# Substitutions in a minibinder against a Tessaracoccus HPt domain

A phenylalanine, set among leucines and flanked by charged side chains, marked the binding site on the target, an HPt domain-containing protein from Tessaracoccus. All structures and binding effects below were computed rather than measured, so however plausible, they remain predictions.

Target sequence: MSTVPVLDARVLGRLGDDLGDPVLLCTFVDRYADLLQSRIARVEHALAAHDLEDWHDAALSLRTSSAMAGAAALAELVSELQETVEENPLADVAWLCNDKLSSAILELKVLAEETNARLRAFVEGVTERTSRGQSPWSPA

Starting binder, 94 residues: MSEEAKKLKELEEEARLGLMLFAALYAKEKKKETAHKIMRLILELEGNEEAAEIFGKYHKIVEKNFEKFSKEEKEKIAEELEKELKKVKEEVKK

Predicted starting complex, target first:
Amino acid sequence: MSTVPVLDARVLGRLGDDLGDPVLLCTFVDRYADLLQSRIARVEHALAAHDLEDWHDAALSLRTSSAMAGAAALAELVSELQETVEENPLADVAWLCNDKLSSAILELKVLAEETNARLRAFVEGVTERTSRGQSPWSPA
Amino acid sequence: MSEEAKKLKELEEEARLGLMLFAALYAKEKKKETAHKIMRLILELEGNEEAAEIFGKYHKIVEKNFEKFSKEEKEKIAEELEKELKKVKEEVKK
Repeated sequence: MSTVPVLDARVLGRLGDDLGDPVLLCTFVDRYADLLQSRIARVEHALAAHDLEDWHDAALSLRTSSAMAGAAALAELVSELQETVEENPLADVAWLCNDKLSSAILELKVLAEETNARLRAFVEGVTERTSRGQSPWSPA
Repeated sequence: MSEEAKKLKELEEEARLGLMLFAALYAKEKKKETAHKIMRLILELEGNEEAAEIFGKYHKIVEKNFEKFSKEEKEKIAEELEKELKKVKEEVKK
């Protein structure tokens, strides 16, 4: 398995540079973190309801937002789940309701908690460095 | 809060985040000023019912085609979104 980081802070630094606004970046990161668990719940619901259209939309949204937020491990995990589910679009109902799917959802939820902790720490670091007149993304 | 109201609030929050992600992608293509304005407008108009309809409309457009848009299509969508949100902001100030 590839060893992708839980949070790739360089992705966020580049986004902050592109926006030219560290406060706006932190607001975006906080909003991503606030919604992360509900986004995973949407994925879980779509799979449980066999709503493949909503599953596709929910999974794409979660993967893309995670990549943009620097949540590399979470984006990778969603990609792996997408491959598994989409290779079996008429997946056996037993498969969709079995322990493998439940385990994947649990893994997403656990990873999301770690991801949010790292994102909150990133925001705190940016806030502290900015209040001291330092570069927002550079280590002190 | 009712279950329906909670679900509606979550859908509105999802639409706002989705449009902020679209704006972030647009910023990477060197339209940083427009992307910045869109993100600020989204935050300023949080809770506004007319803006919520705009958020939902554009979120559906970008969600379906997030990775498929040409540079020109992204620019058109971003400019239209900014224009519609600015109109709502100016009406609120009046």

Three binder helices met the target. Each round tested substitutions on the incumbent, the best design up to that point.

## Round 1: M39L

When M39L was modeled, the complex was destabilized. In binder helix 2, Met39 had rested against target Leu19, Leu24 and Phe28, whereas leucine only grazed the first two. The shorter, branched side chain probably could not reach across this hydrophobic patch. The starting design stayed.

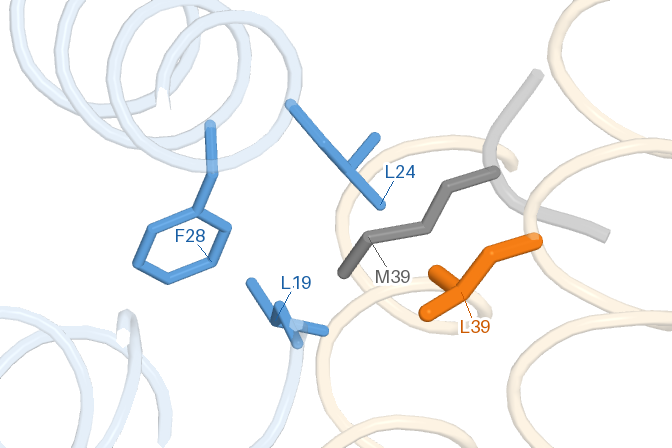
M39L near target Leu19, Leu24 and Phe28, with the old side chain gray, the new one orange and target residues blue. The close-ups each come from a single predicted structure, whose polar contacts are dashed; the text goes by what most predictions agree on, which may be fewer bonds.

## Round 2: H36W

Had H36W been made, binding would probably have been compromised. Binder His36, in helix 2, touched target Leu24 and hydrogen-bonded to Asp21. Tryptophan kept only Leu24, suggesting that the larger ring suited this polar edge poorly. Histidine was retained.

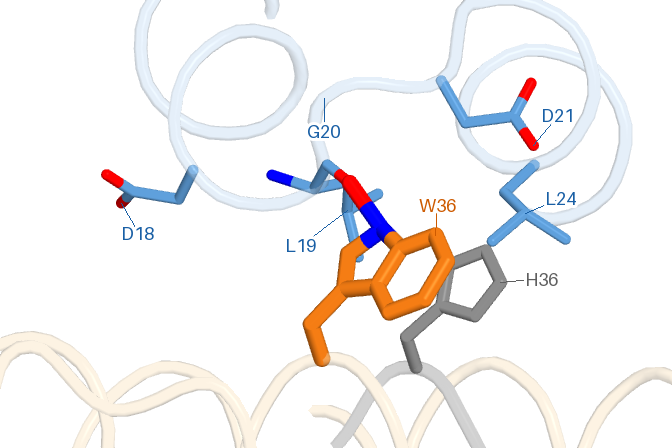
H36W near target Leu19, Asp21 and Leu24.

## Round 3: E14K

E14K seemed to diminish predicted affinity sharply. Glu14, in binder helix 1, had formed a salt bridge with target Arg39, and the variant could not be placed reliably on the target. Repulsion between lysine and that arginine was a likely cause, and the substitution was dropped.

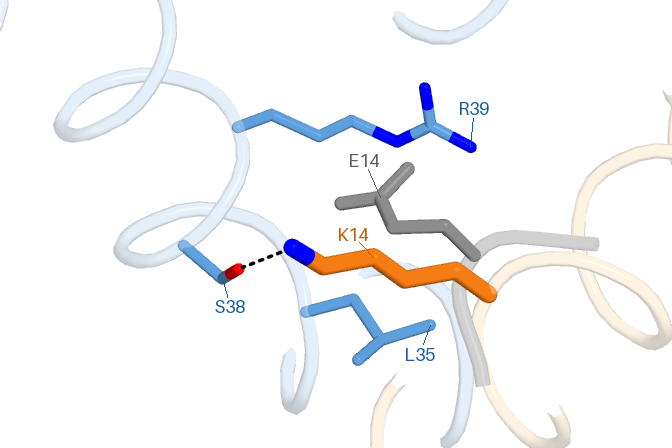
E14K near target Leu35, Ser38 and Arg39.

## Round 4: L21Q

Our model estimated that L21Q boosted binding. Glutamine preserved this helix 1 position's contacts with target Phe28, Ser65 and Met68 and added a hydrogen bond to Arg39. A longer, more flexible side chain may have fitted this partly polar spot better than leucine. The variant became the incumbent.

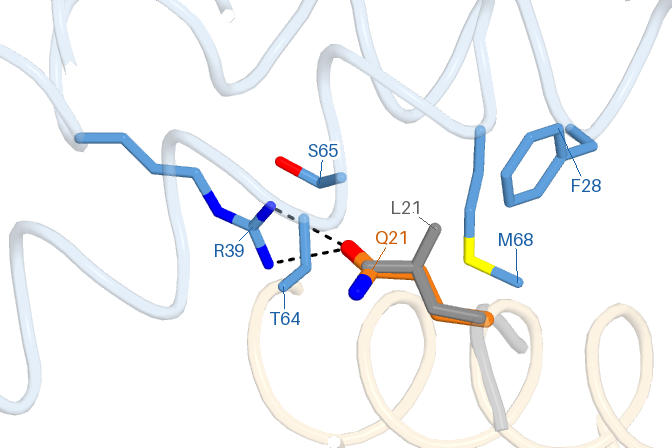
L21Q near target Phe28, Arg39, Ser65 and Met68.

## Round 5: L17F

Modeling L17F stabilized the complex. Binder Leu17, in helix 1, had nestled among target Phe28, Arg31, Tyr32, Leu35 and Arg39, and phenylalanine kept these while reaching Ser65. The ring plausibly filled the partly aromatic pocket more completely, although contacts elsewhere also shifted. L17F was carried forward with L21Q.

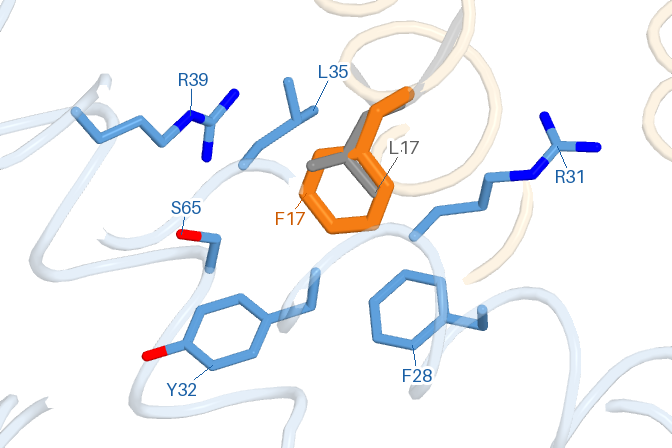
L17F among target Phe28, Tyr32, Leu35 and Ser65.

## Round 6: F17K and Q21K

Together, F17K and Q21K would be expected to compromise binding severely. Binder Phe17 had occupied the pocket, with Gln21 now hydrogen-bonded to target Thr64, but the variant gave no dependable bound structure. Burying positive charges near target arginines was probably costly, though neither lysine could be blamed individually. Both were discarded.

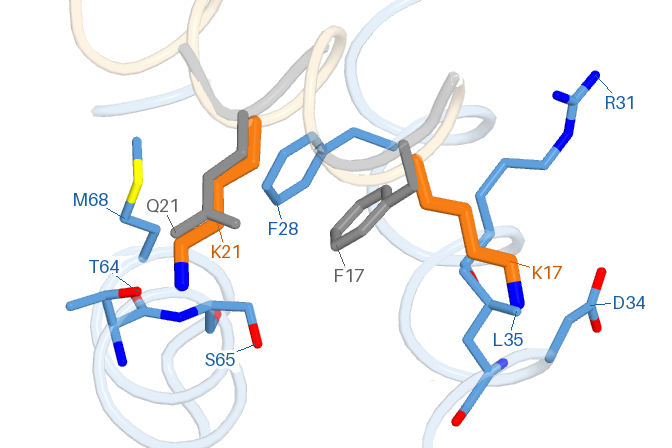
F17K and Q21K laid onto the earlier design's pose, near target Phe28, Arg31, Thr64 and Met68.

## Round 7: Q21M

Q21M appeared to leave predicted affinity intact. Methionine gave up the hydrogen bond to target Thr64 but lay against Phe28, Thr64, Ser65 and Met68. Reach and flexibility, which it shares with glutamine, may therefore have mattered more than polarity. The incumbent kept Gln21.

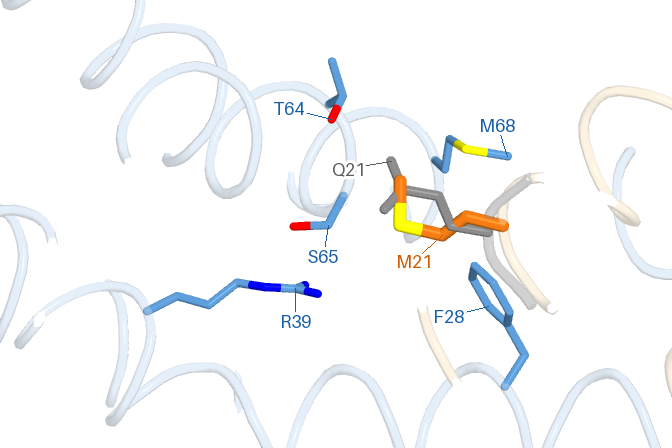
Q21M near target Phe28, Thr64, Ser65 and Met68.

## Round 8: E63K

By our model's estimate, E63K did not appreciably change binding. In binder helix 3, Glu63 paired with target Arg42 but sat near the like-charged Asp57. Lysine paired with Asp57 instead, apparently an even exchange on a surface offering both charges. It was not adopted.

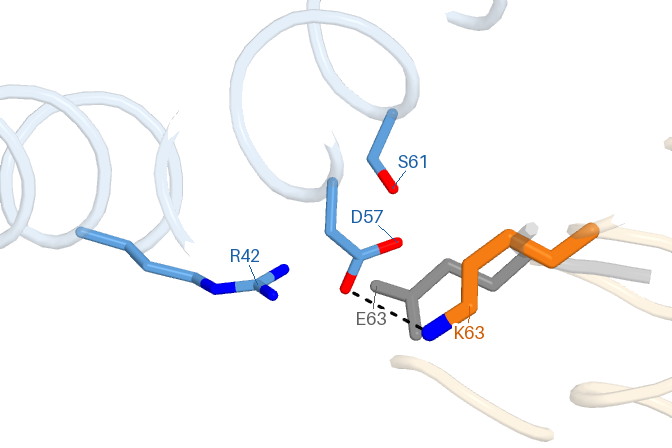
E63K near target Arg42, Asp57 and Ser61.

## Round 9: A24I and E46Q

When A24I and E46Q were modeled together, the complex became less stable. In binder helix 1, isoleucine pressed on target Leu15, Phe28 and Met68, which alanine had only brushed. Meanwhile, binder loop residue 46 lost its salt bridge to target Arg31. Either that loss or crowding by isoleucine could have been responsible, and neither substitution was kept.

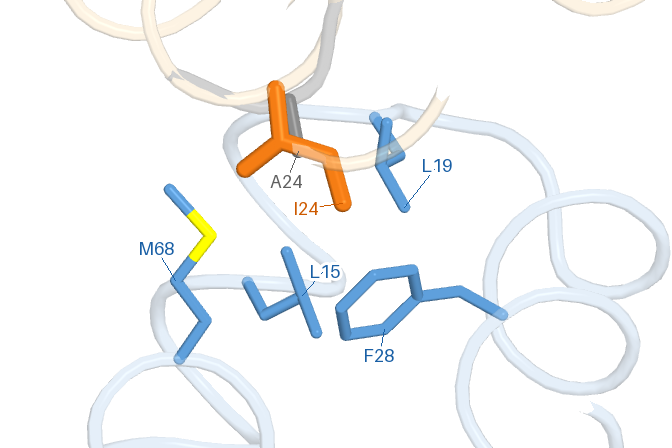
A24I near target Leu15, Leu19, Phe28 and Met68.

## Round 10: E63L

E63L would probably have left binding untouched. Leucine leaned on target Asp57 and gave up the salt bridge to Arg42. Removing an attraction and a repulsion together may have balanced out. The incumbent stood.

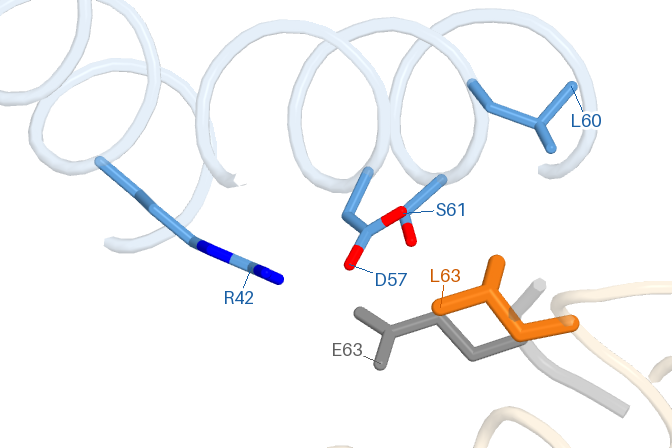
E63L near target Arg42, Asp57 and Leu60.

## Round 11: E14V

E14V seemed to preserve computed affinity. Valine lost the salt bridge to target Arg39 and scarcely reached Leu35. The bridge thus looked dispensable, implying that the lysine in round 3 had hurt mainly by introducing positive charge. Valine was not carried forward.

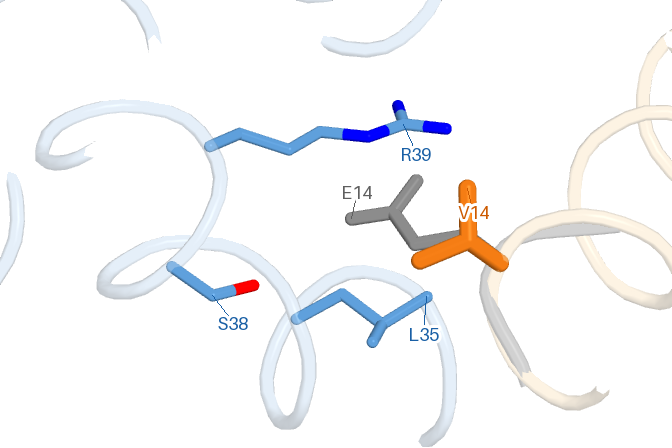
E14V near target Leu35, Ser38 and Arg39.

## Round 12: E14Y and L43F

Our model estimated that E14Y with L43F greatly diminished binding. Binder Tyr14 replaced the salt bridge with hydrogen bonds to the backbone of target Ser38 and Arg39, and lay along Arg39 and Arg42. In binder helix 2, Phe43 met target Thr27 as leucine had. Either ring may have been too bulky, but their effects were not separated. Both were dropped.

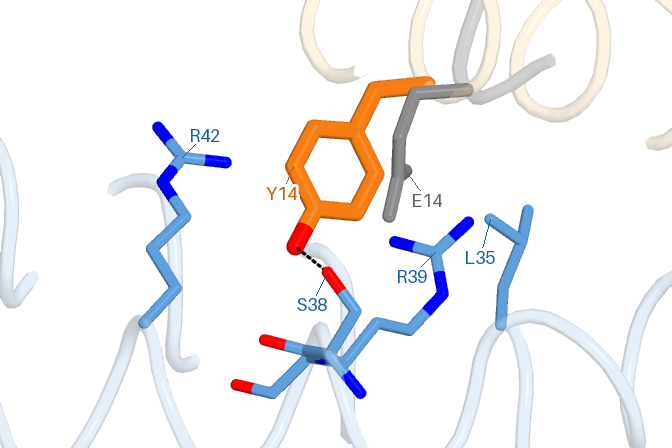
E14Y near target Ser38, Arg39 and Arg42.

## Round 13: L43Y

With L43Y modeled, the complex was strongly destabilized. Tyrosine still touched target Thr27, but binder helix 3 lost contacts with target Glu53, Thr64 and Met68. An aromatic ring here may have disturbed how the binder sat, which would also fit round 12. Leucine stayed.

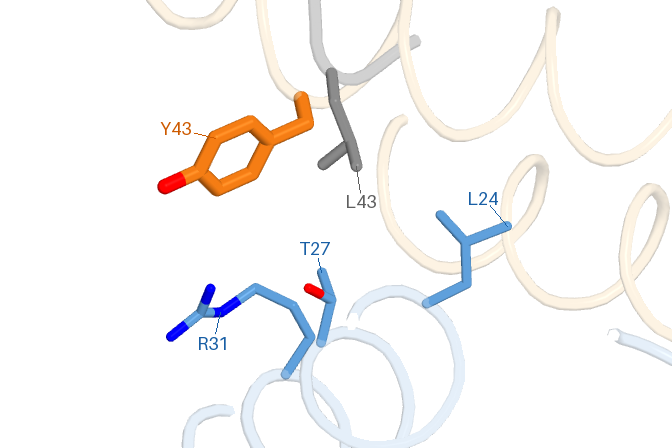
L43Y near target Leu24, Thr27 and Arg31.

## Round 14: K32A

Had K32A been made, binding would probably have been much the same. Lys32, in binder helix 2, hydrogen-bonded to the backbone of target Asp17 and rested on Asp18, which alanine merely skimmed. These polar contacts apparently contributed little, and the incumbent was unchanged.

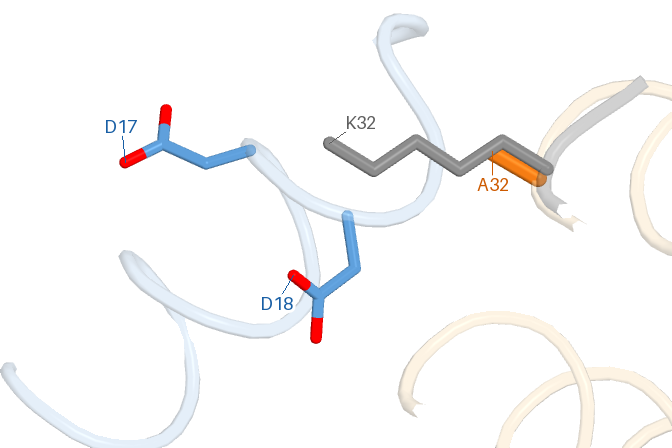
K32A near target Asp17 and Asp18.

## Round 15: A24W and K64Y

A24W with K64Y appeared to reduce predicted affinity drastically. Binder Trp24 pressed against target Ala67 and Met68, while Tyr64, in binder helix 3, traded lysine's salt bridges with target Glu53 and Asp57 for contact with Leu60 and Ser61. The whole binder shifted. Added bulk, lost charge pairing or both could explain the result, and the pair was rejected.

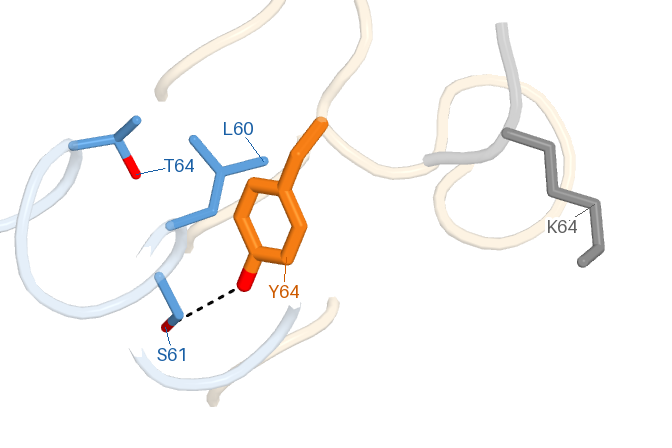
K64Y near target Leu60, Ser61 and Thr64, with the old binder laid onto the new pose.

## Round 16: F17Y

F17Y was estimated to weaken binding greatly. Tyrosine touched the same target residues as phenylalanine, so the pocket contacts did not explain the drop. One possibility was the cost of burying a hydroxyl group without a hydrogen-bond partner. The binder kept Phe17.

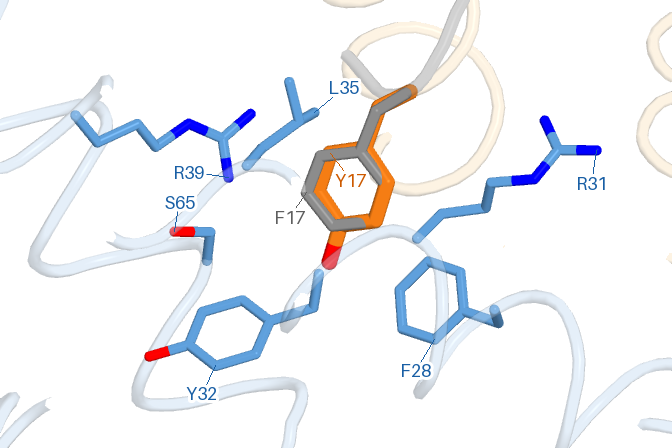
F17Y among target Phe28, Tyr32, Leu35 and Ser65.

## Round 17: E14G and R40Y

When E14G and R40Y were modeled, the complex was stabilized. Binder Gly14 lost the salt bridge and made only glancing contact with target Leu35 and Arg39. In binder helix 2, Tyr40 replaced arginine's salt bridge to target Asp21 with a hydrogen bond and also covered Leu24. Tyrosine plausibly suited this boundary between polar and hydrophobic surface, but neither substitution was tested alone. Both were kept.

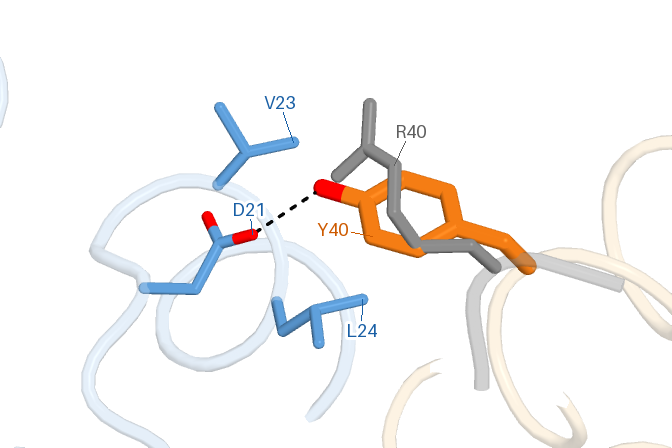
R40Y near target Asp21, Val23 and Leu24.

## The resulting design: E14G, L17F, L21Q and R40Y

The best design overall came from round 17 and was predicted to bind far better than the starting binder, with a confidently modeled interface.

Final sequence: MSEEAKKLKELEEGARFGLMQFAALYAKEKKKETAHKIMYLILELEGNEEAAEIFGKYHKIVEKNFEKFSKEEKEKIAEELEKELKKVKEEVKK

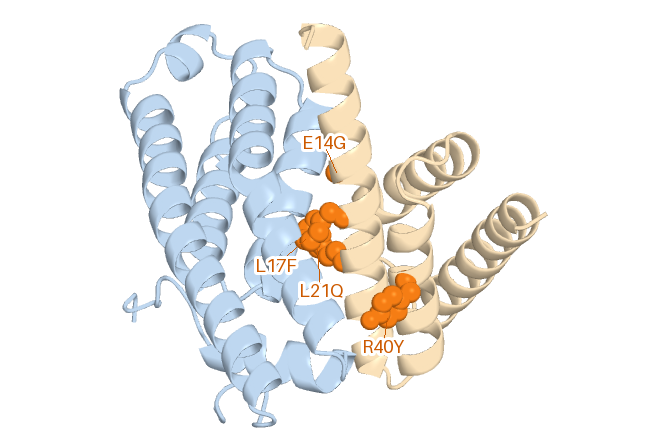
The whole final complex, with the target pale blue, the binder pale orange and side chains differing from the start as orange spheres.

## What the predictions favored

At the center, the predictions favored phenylalanine at binder position 17, against target Phe28, Tyr32 and Leu35, and a flexible glutamine or methionine at binder position 21. Along helix 2, they favored binder Met39 and His36 over target Leu19 and Leu24, and binder Leu43 against target Thr27. Binder Tyr40, beside target Asp21, was favored in combination with glycine at position 14.

Around the rim, binder positions 14, 32 and 63 tolerated losing their charges. Salt bridges from binder Glu46 to target Arg31, and from binder Lys64 to target Glu53 and Asp57, seemed prudent to keep, although each was removed only alongside another substitution.

The clearest things to avoid in the binder were lysine at 14 and tyrosine at 17 or 43, followed by leucine at 39 and tryptophan at 36. Lysines at 17 and 21, and larger side chains at 24, were disfavored only in paired substitutions.